Reshaping a minibinder against a nuclear transport factor 2 family protein

The target, a nuclear transport factor 2 family protein from Acidimicrobiales: MDAPNPEVTQAVVDRVLIDSLQRAYADGVTRRSWGDVASLFLPDATVSLDLVTRPSIELDGPDAIVGFIGPAVDDFEFFEFAIVNSYVDLWPGADPTLATSRVFMCELRVPRGSKERSDAFGRYDDTYRKVDGTWRIASRRYRSLARFPDGTIHPFGG

The starting binder, 63 residues long: MSKKKLNGEEEREAAEFIERRVAKAKRVGIPDSPALRKVARSIYAYIVETGLTESELFELAAN

Modelled complex:
């Protein structure tokens, strides 16, 4: 059996690095380490929160991104971020510095002062760029899929 | 904003809202910055335009 060619080897490496980046986000948000979370985004990264029945919320740059998320997460006594499943597409247009993903995720949460869960299920459509050997998030679109126990269900983002 | 400038009372309310968001951010380790204040102002304007409460907005906008 011949050794894998360099392109196949690089694809495996890049997939592992992007998977690790996604796990670092989930870890950082769960630990509420907003400096770590901010570092995962490019300086010019954008996040769009698609609220389905309402105008989207647009966040430009890491400081805006964590400035929104951090205080929001603080409303929960318990908060765990879980990646349900991730699909990564490498090198669109044969550009080895680009990647995209579709991530199904959830937040398992209990609001402060509550005894009840308030779980959120959603989808990220992310893009990534490799700069100086490091992959970081270039853009994210969040779409709400479901809320439990009291929420509207939007299969596949409405 | 709501496509429009906030009126004088709304500007005062926006300023109070921004300071509360900045204080909350500081408690969780996010320092004051122009970007943070811009986000806080945008959140206030969004609440005014949509009629949502702050709590309702953040339940919809999970991340």
């Amino acid at each position: 059996m011949d050794a894998p060619n360099p392109e196949v080897t690089q694809a495996v490496v890049d997939r592992v690095l992007i998977d690790s980046l996604q796990r670092a986000y989930a870890d950082g948000v769960t630990r509420r380490s907003w400096g770590d979370v901010a570092s995962l985004f490019l300086p010019d990264a954008t996040v769009s929160l698609d609220l389905v029945t309402r105008p989207s919320i647009e966040l430009d740059g890491p400081d805006a991104i964590v400035g929104f998320i951090g205080p929001a997460v603080d409303d929960f006594e318990f908060f765990e971020f879980a990646i349900v499943n991730s699909y990564v597409d490498l090198w669109p247009g044969a550009d080895p510095t680009l990647a995209t993903s579709r991530v199904f995720m959830c937040e398992l949460r209990v609001p402060r002062g509550s005894k009840e869960r308030s779980d959120a299920f959603g989808r990220y459509d992310d893009t990534y760029r490799k700069v100086d050997g490091t992959w970081r998030i270039a853009s994210r679109r969040y779409r709400s899929l479901a809320r439990f126990p009291d929420g509207t269900i939007h299969p596949f983002g409405g | 904003m709501s496509k429009k400038k906030l009126n004088g009372e709304e500007e005062r309310e926006a300023a109070e809202f921004i300071e509360r968001r900045v204080a909350k951010a500081k408690r969780v380790g996010i320092p004051d910055s122009p970007a943070l204040r811009k986000v806080a102002r945008s959140i206030y304007a969004y609440i005014v335009e949509t009629g949502l409460t702050e709590s309702e907005l953040f339940e919809l906008a999970a991340n």

The site centers on a helical stretch of the target from D63 to D75, with W34 nearby. Beside it lie L51, R54, P55 and I57, and a set of strands carrying E107, R109 and R147. The binder meets this surface with three helices and a short tail. All structures and effects here come from a prediction model, and real binding may differ. Each round changes the parent, meaning the best design so far, and is judged against it.

What does L36E do to the binder's second helix, where the leucine rests against the target's G67? The design is predicted to bind more weakly, so the change is dropped. The glutamate still reaches G67, but glycine offers little besides backbone, and a charge probably covers it less comfortably than a hydrocarbon does.

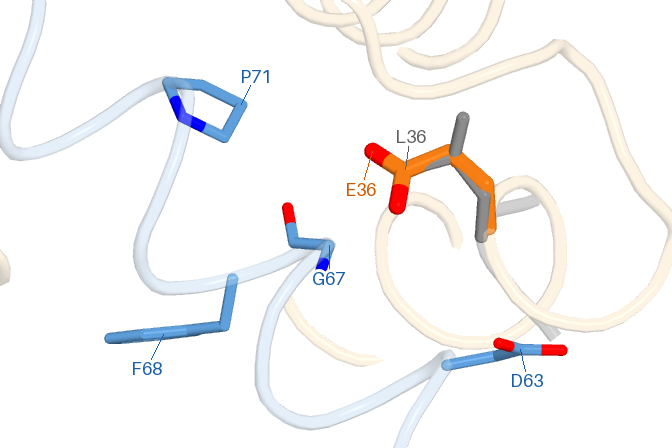
L36E near the target's D63, G67, F68 and P71, with the old side chain in gray, the new one in orange and target residues in blue. Each close-up shows one of several predicted models, with close polar atoms joined by dashes; some don't hold up in repeat predictions, and the text doesn't count them.

How do V28I and Y46F fare together? V28, in the first helix, touches the target's W34 and D74. Y46, in the second, lies against the target's L51, P55 and I57 and hydrogen bonds to the P55 backbone. Predicted binding hardly moves, and the parent stays. The isoleucine adds contact with the target's G70 and P71, while the phenylalanine keeps the packing without the hydrogen bond. Either both changes matter little or they offset each other.

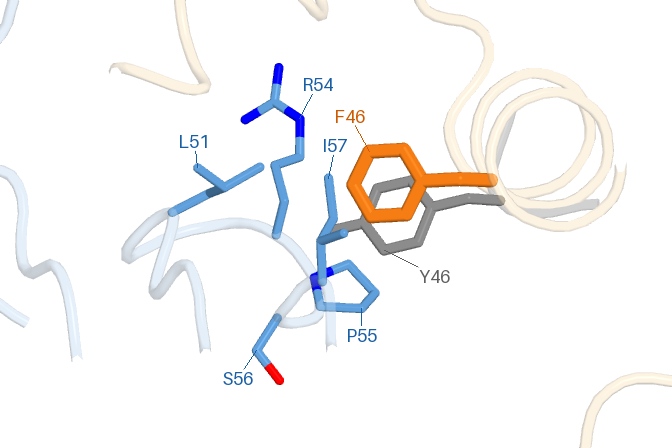
Y46F beside the target's L51, P55 and I57.

What about E16D, at a first-helix position with no lasting contact with the target? The model expects about the same binding, and the change is not kept. The aspartate makes no steady contact either, as one might expect when an acid is shortened away from the interface.

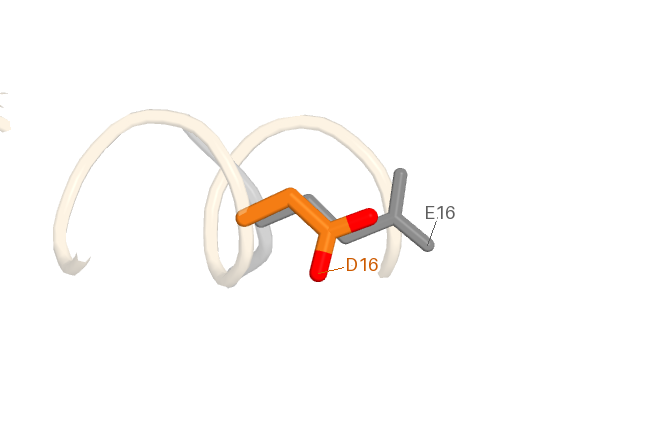
E16D, with no target residue close enough to be drawn.

What happens when Y46K is paired with A62D? The tyrosine lies along the target's P55 and I57, and A62, in the tail, just grazes the target's E107, A120, Y142 and R147. This pair is predicted to bind much more weakly and is discarded. The lysine hydrogen bonds to the backbone of the target's S56 but loses the ring's packing. The aspartate forms a salt bridge with the target's R109, yet also sits near the like-charged E107. Lost packing and repulsion could both contribute.

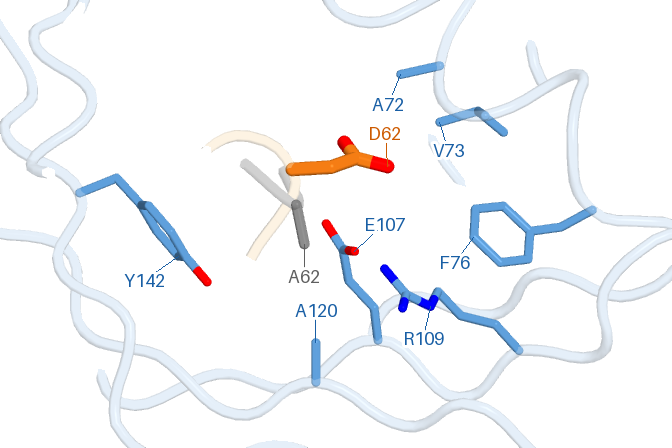
A62D among the target's E107, R109, A120 and Y142.

And I30E with A61R? I30, in the loop after the first helix, touches the target's W34 and G67, while A61, in the tail, sits against the target's F68. Predicted binding is far weaker, and the parent stands. The model cannot place this binder reliably, so there are no new contacts to read. Both changes put a charge where a nonpolar side chain met an aromatic ring, which is a plausible cause, though their shares are unknown.

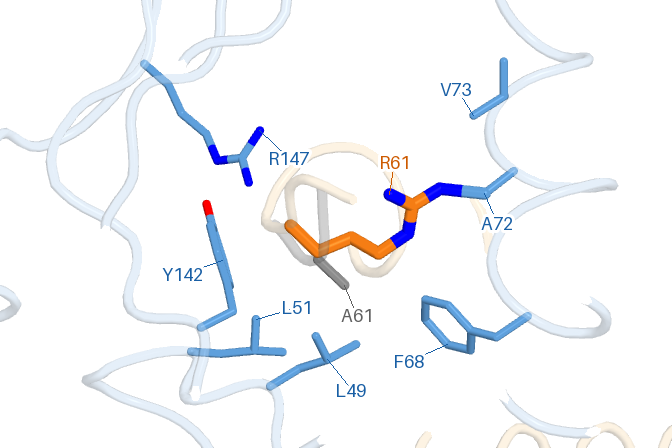
A61R near the target's L49, L51, F68 and Y142.

Where do A35I and Y46E lead? A35, in the second helix, touches the target's D63, and Y46 again gives up its place along P55. The result is predicted to bind about as tightly as the parent, which is retained. The isoleucine extends to the target's A64, and the glutamate touches only the target's S56. The binder's L57 picks up the target's L51, while its L52 loses R54. New packing may make up for the missing ring, but the pair does not prove it.

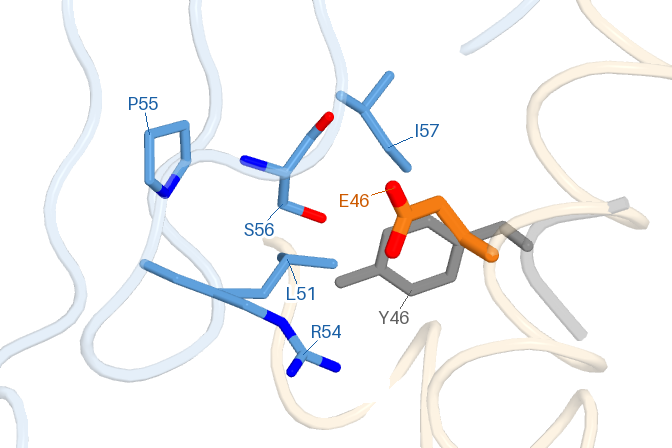
Y46E beside the target's P55, S56 and I57.

What does Y46R do alone, replacing the ring that meets the target's L51, P55 and I57? It is predicted to bind more weakly and is set aside. The arginine touches L51 and hydrogen bonds to the backbones of the target's P55 and S56, but no longer packs against P55 or I57. The binder's A61 also loses the target's F68. An extra hydrogen bond apparently does not repay those losses.

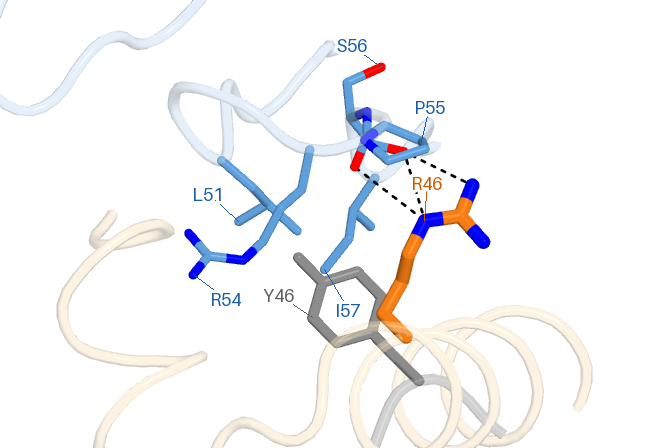
Y46R next to the target's L51, P55, S56 and I57.

How does the binder respond to A25E and I30L? A25, in the first helix, only brushes the target's P71, and I30 lies against the target's W34 and G67. Much weaker binding is predicted, so neither is kept. The glutamate makes only glancing contact with G67 and P71, and the leucine trades its old partners for the target's V66. The binder's K24, A35 and L36 each lose some packing too, suggesting a shift in how it sits, for which either change could be responsible.

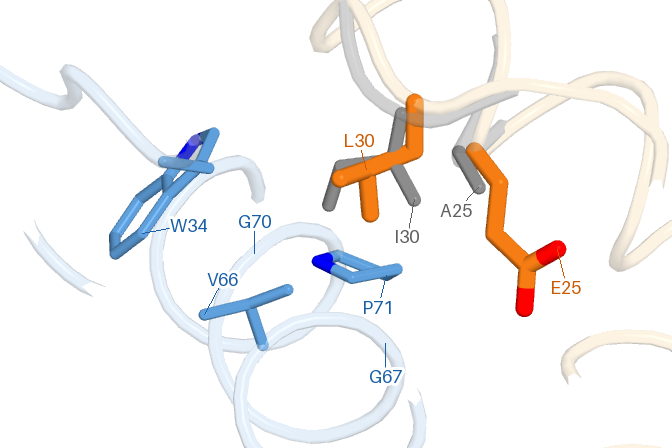
A25E and I30L near the target's W34, V66, G67 and P71.

What comes of L60E in the third helix, where the leucine's backbone hydrogen bonds to the target's R147? This design is predicted to bind more tightly and becomes the parent. The glutamate lies against the target's R54 and forms a salt bridge with it. The leucine's side chain had no steady partner, so an acid seems to make better use of a position flanked by the target's arginines.

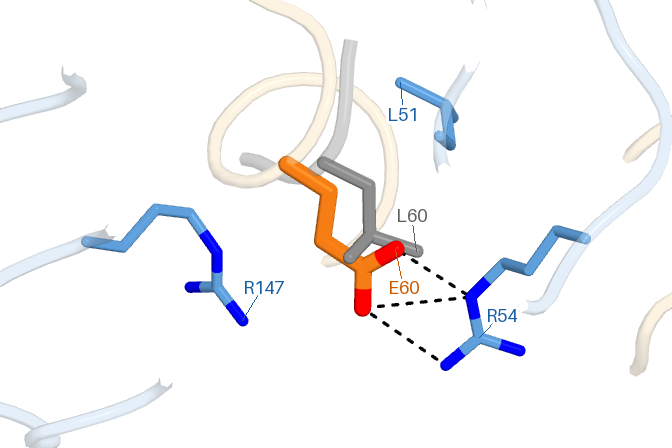
L60E with the target's L51, R54 and R147.

What if E60R now replaces the glutamate paired with the target's R54? Binding is predicted to weaken, and E60 stays. The arginine touches the target's R147 and brings its positive charge close to R54. Attraction has become repulsion, which supports the idea that charge matters here.

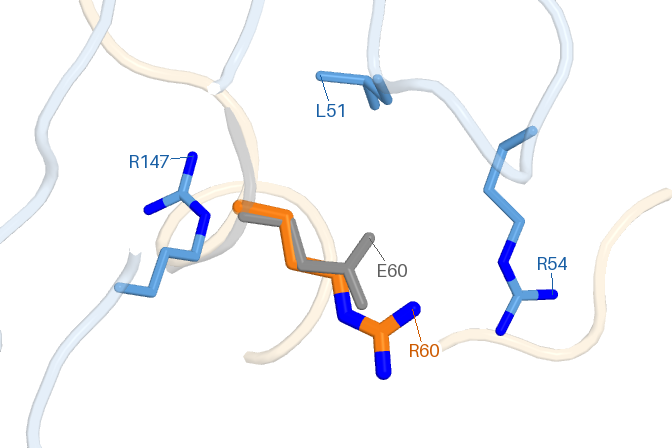
E60R with the target's L51, R54 and R147.

How does Y46T play out in this parent, where the tyrosine touches the target's P55 and I57 and bonds to the P55 backbone? The prediction is for far weaker binding, and the change is dropped. Threonine makes no lasting contact, and the binder's distant K24 loses its hydrogen bond to the target's P71. The short side chain probably cannot span the gap, whereas even the glutamate tolerated alongside A35I reached the target.

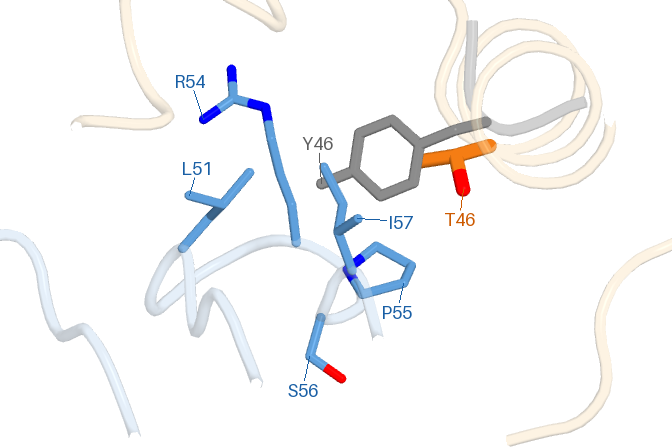
Y46T near the target's P55, S56 and I57.

What about A25Y, at the alanine that skims the target's P71? It is predicted to bind much more weakly and goes no further. The tyrosine does lie against the target's G67 and P71, but the binder's K24, I30 and A35 lose contact with the target's D74, G67 and D63, respectively. The ring may act as a wedge, making contacts of its own while prying its neighbors away.

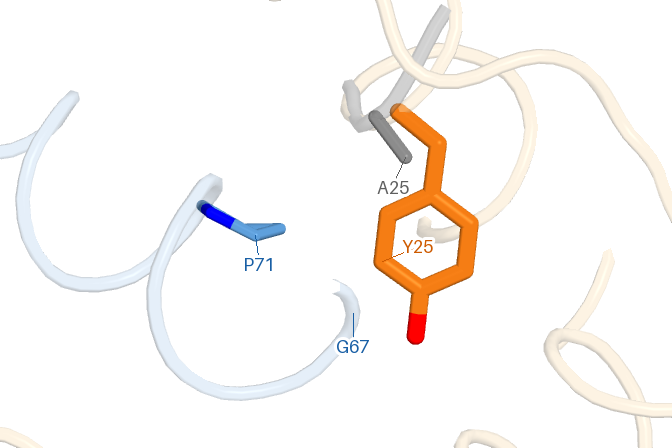
A25Y beside the target's G67 and P71.

What follows from K24Y together with N63Q? K24, in the first helix, touches the target's P71 and D74, hydrogen bonds to the P71 backbone and forms a salt bridge with D75. N63 ends the binder, bonding through its backbone to the target's Y25, E107 and Y124, making another hydrogen bond to E107, and touching I69 and V73. Predicted binding falls sharply, leaving the parent in place. The tyrosine bonds to the backbone of the target's G70 but has no salt bridge. The glutamine keeps the backbone bonds while losing V73 and the additional bond to E107. Either loss could matter.

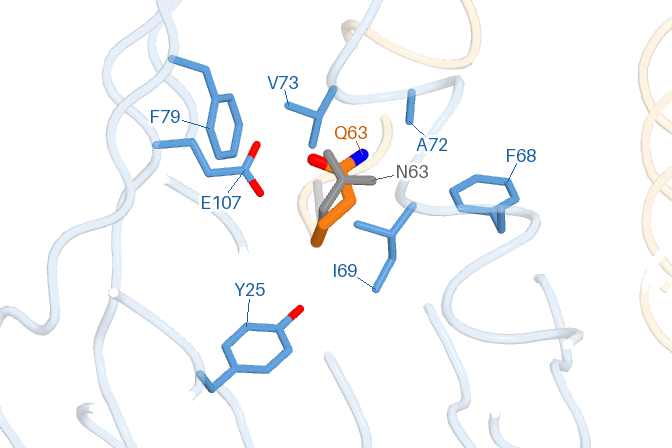
N63Q among the target's Y25, I69, V73 and E107.

How do A25Q and E60Q do, given that A25 grazes the target's P71 and E60 pairs with the target's R54? Together they are predicted to bind far more weakly and are not adopted. Glutamine 25 touches P71 and bonds to the backbone of the target's G67, while the binder's K24 and A35 again lose contacts. Glutamine 60 has no salt bridge, only a backbone bond to the target's R147. Crowding and lost charge are both reasonable suspects.

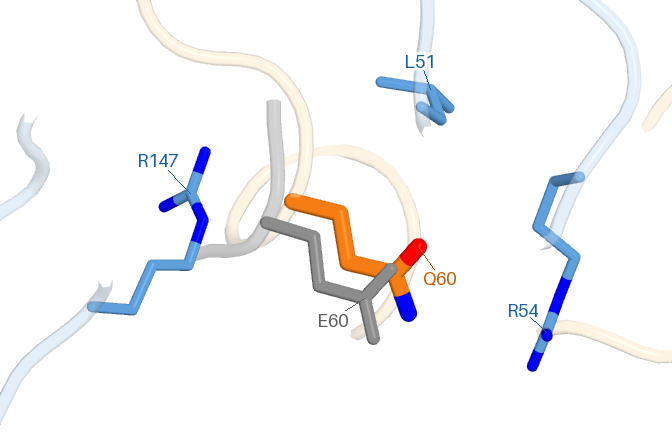
E60Q with the target's L51, R54 and R147.

What does F58L do in the third helix, where the ring meets the target's F68 and A72? The model expects weaker binding, so F58 remains. Leucine touches the same residues, and the contacts alone do not explain the result. A broad aromatic ring may simply fill the space better.

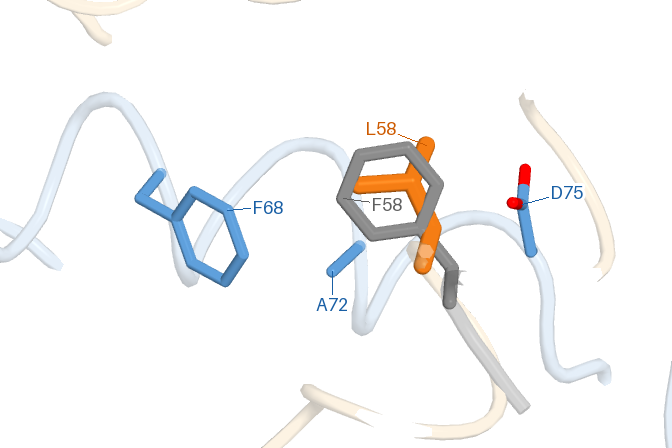
F58L near the target's F68, A72 and D75.

And R21Y with I30V? In this parent R21, in the first helix, only skims the target's F68, P71 and A72, and I30 touches the target's W34 and G67. Tighter binding is predicted, and both changes pass into the new parent. The tyrosine lies against P71 and hydrogen bonds to the G67 backbone. The valine keeps W34 and exchanges G67 for the target's V66. The binder's A35, T50 and F58 gain contacts, though V28 loses W34. The binder may sit more snugly overall, but neither change can be credited alone.

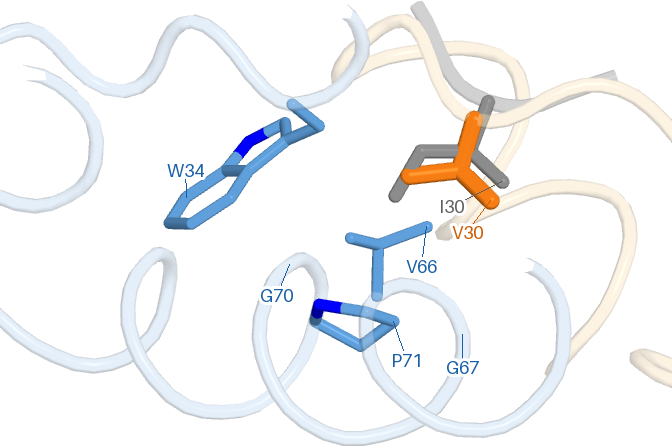
I30V beside the target's W34, V66 and G67.

What does A25R do in this setting, where the alanine still only brushes the target's P71? Predicted binding is far weaker, and the alanine stays. The model finds no dependable placement for the binder. Every design with a larger residue here has fared badly, whether acidic, aromatic, polar or basic, which points to a lack of room.

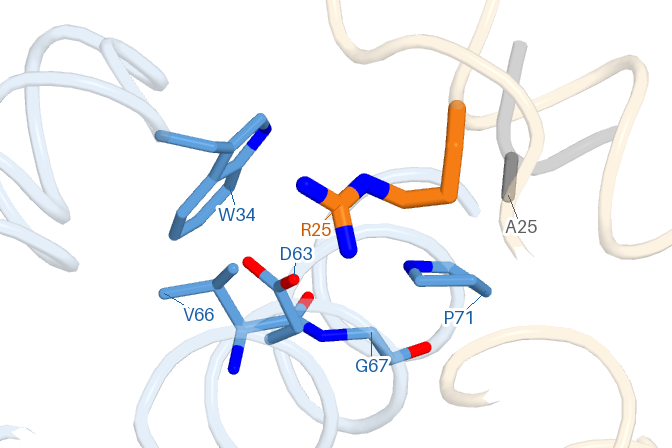
A25R near the target's W34, D63, G67 and P71.

The best design carries R21Y, I30V and L60E. Its interface is modelled with confidence, and it is predicted to bind much more tightly than the starting binder.

Its sequence is: MSKKKLNGEEEREAAEFIERYVAKAKRVGVPDSPALRKVARSIYAYIVETGLTESELFEEAAN

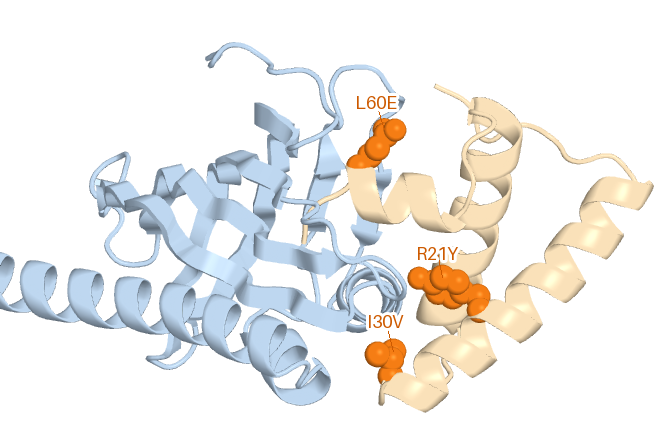
The final complex, with the target in pale blue, the binder in pale orange and the side chains that differ from the start as orange spheres.

For this target, the predictions favor close, largely nonpolar cover of the helix around G67, F68 and P71. The binder supplies it with L36, V39, I43, an aromatic F58 and a small A61, along with Y21 and V30, which were favored as a pair. Position 46 does best with a side chain that reaches the target's P55 region. Tyrosine serves, while phenylalanine and glutamate were tolerated only in tests that included a second change. Around that core, the predictions favor an acid at binder position 60 facing the target's R54. They also support keeping K24 opposite the target's D75 and N63 bonded to the target's E107, although those two were only changed together.

The main things to avoid are bulk at binder position 25, an acid at 36, a positive charge at 60, and threonine or arginine at 46. Charges at 30, 61 and 62, and lysine at 46, are also suspect, on the evidence of paired changes. Throughout, a new contact is worth judging by what the neighboring residues give up to make room for it.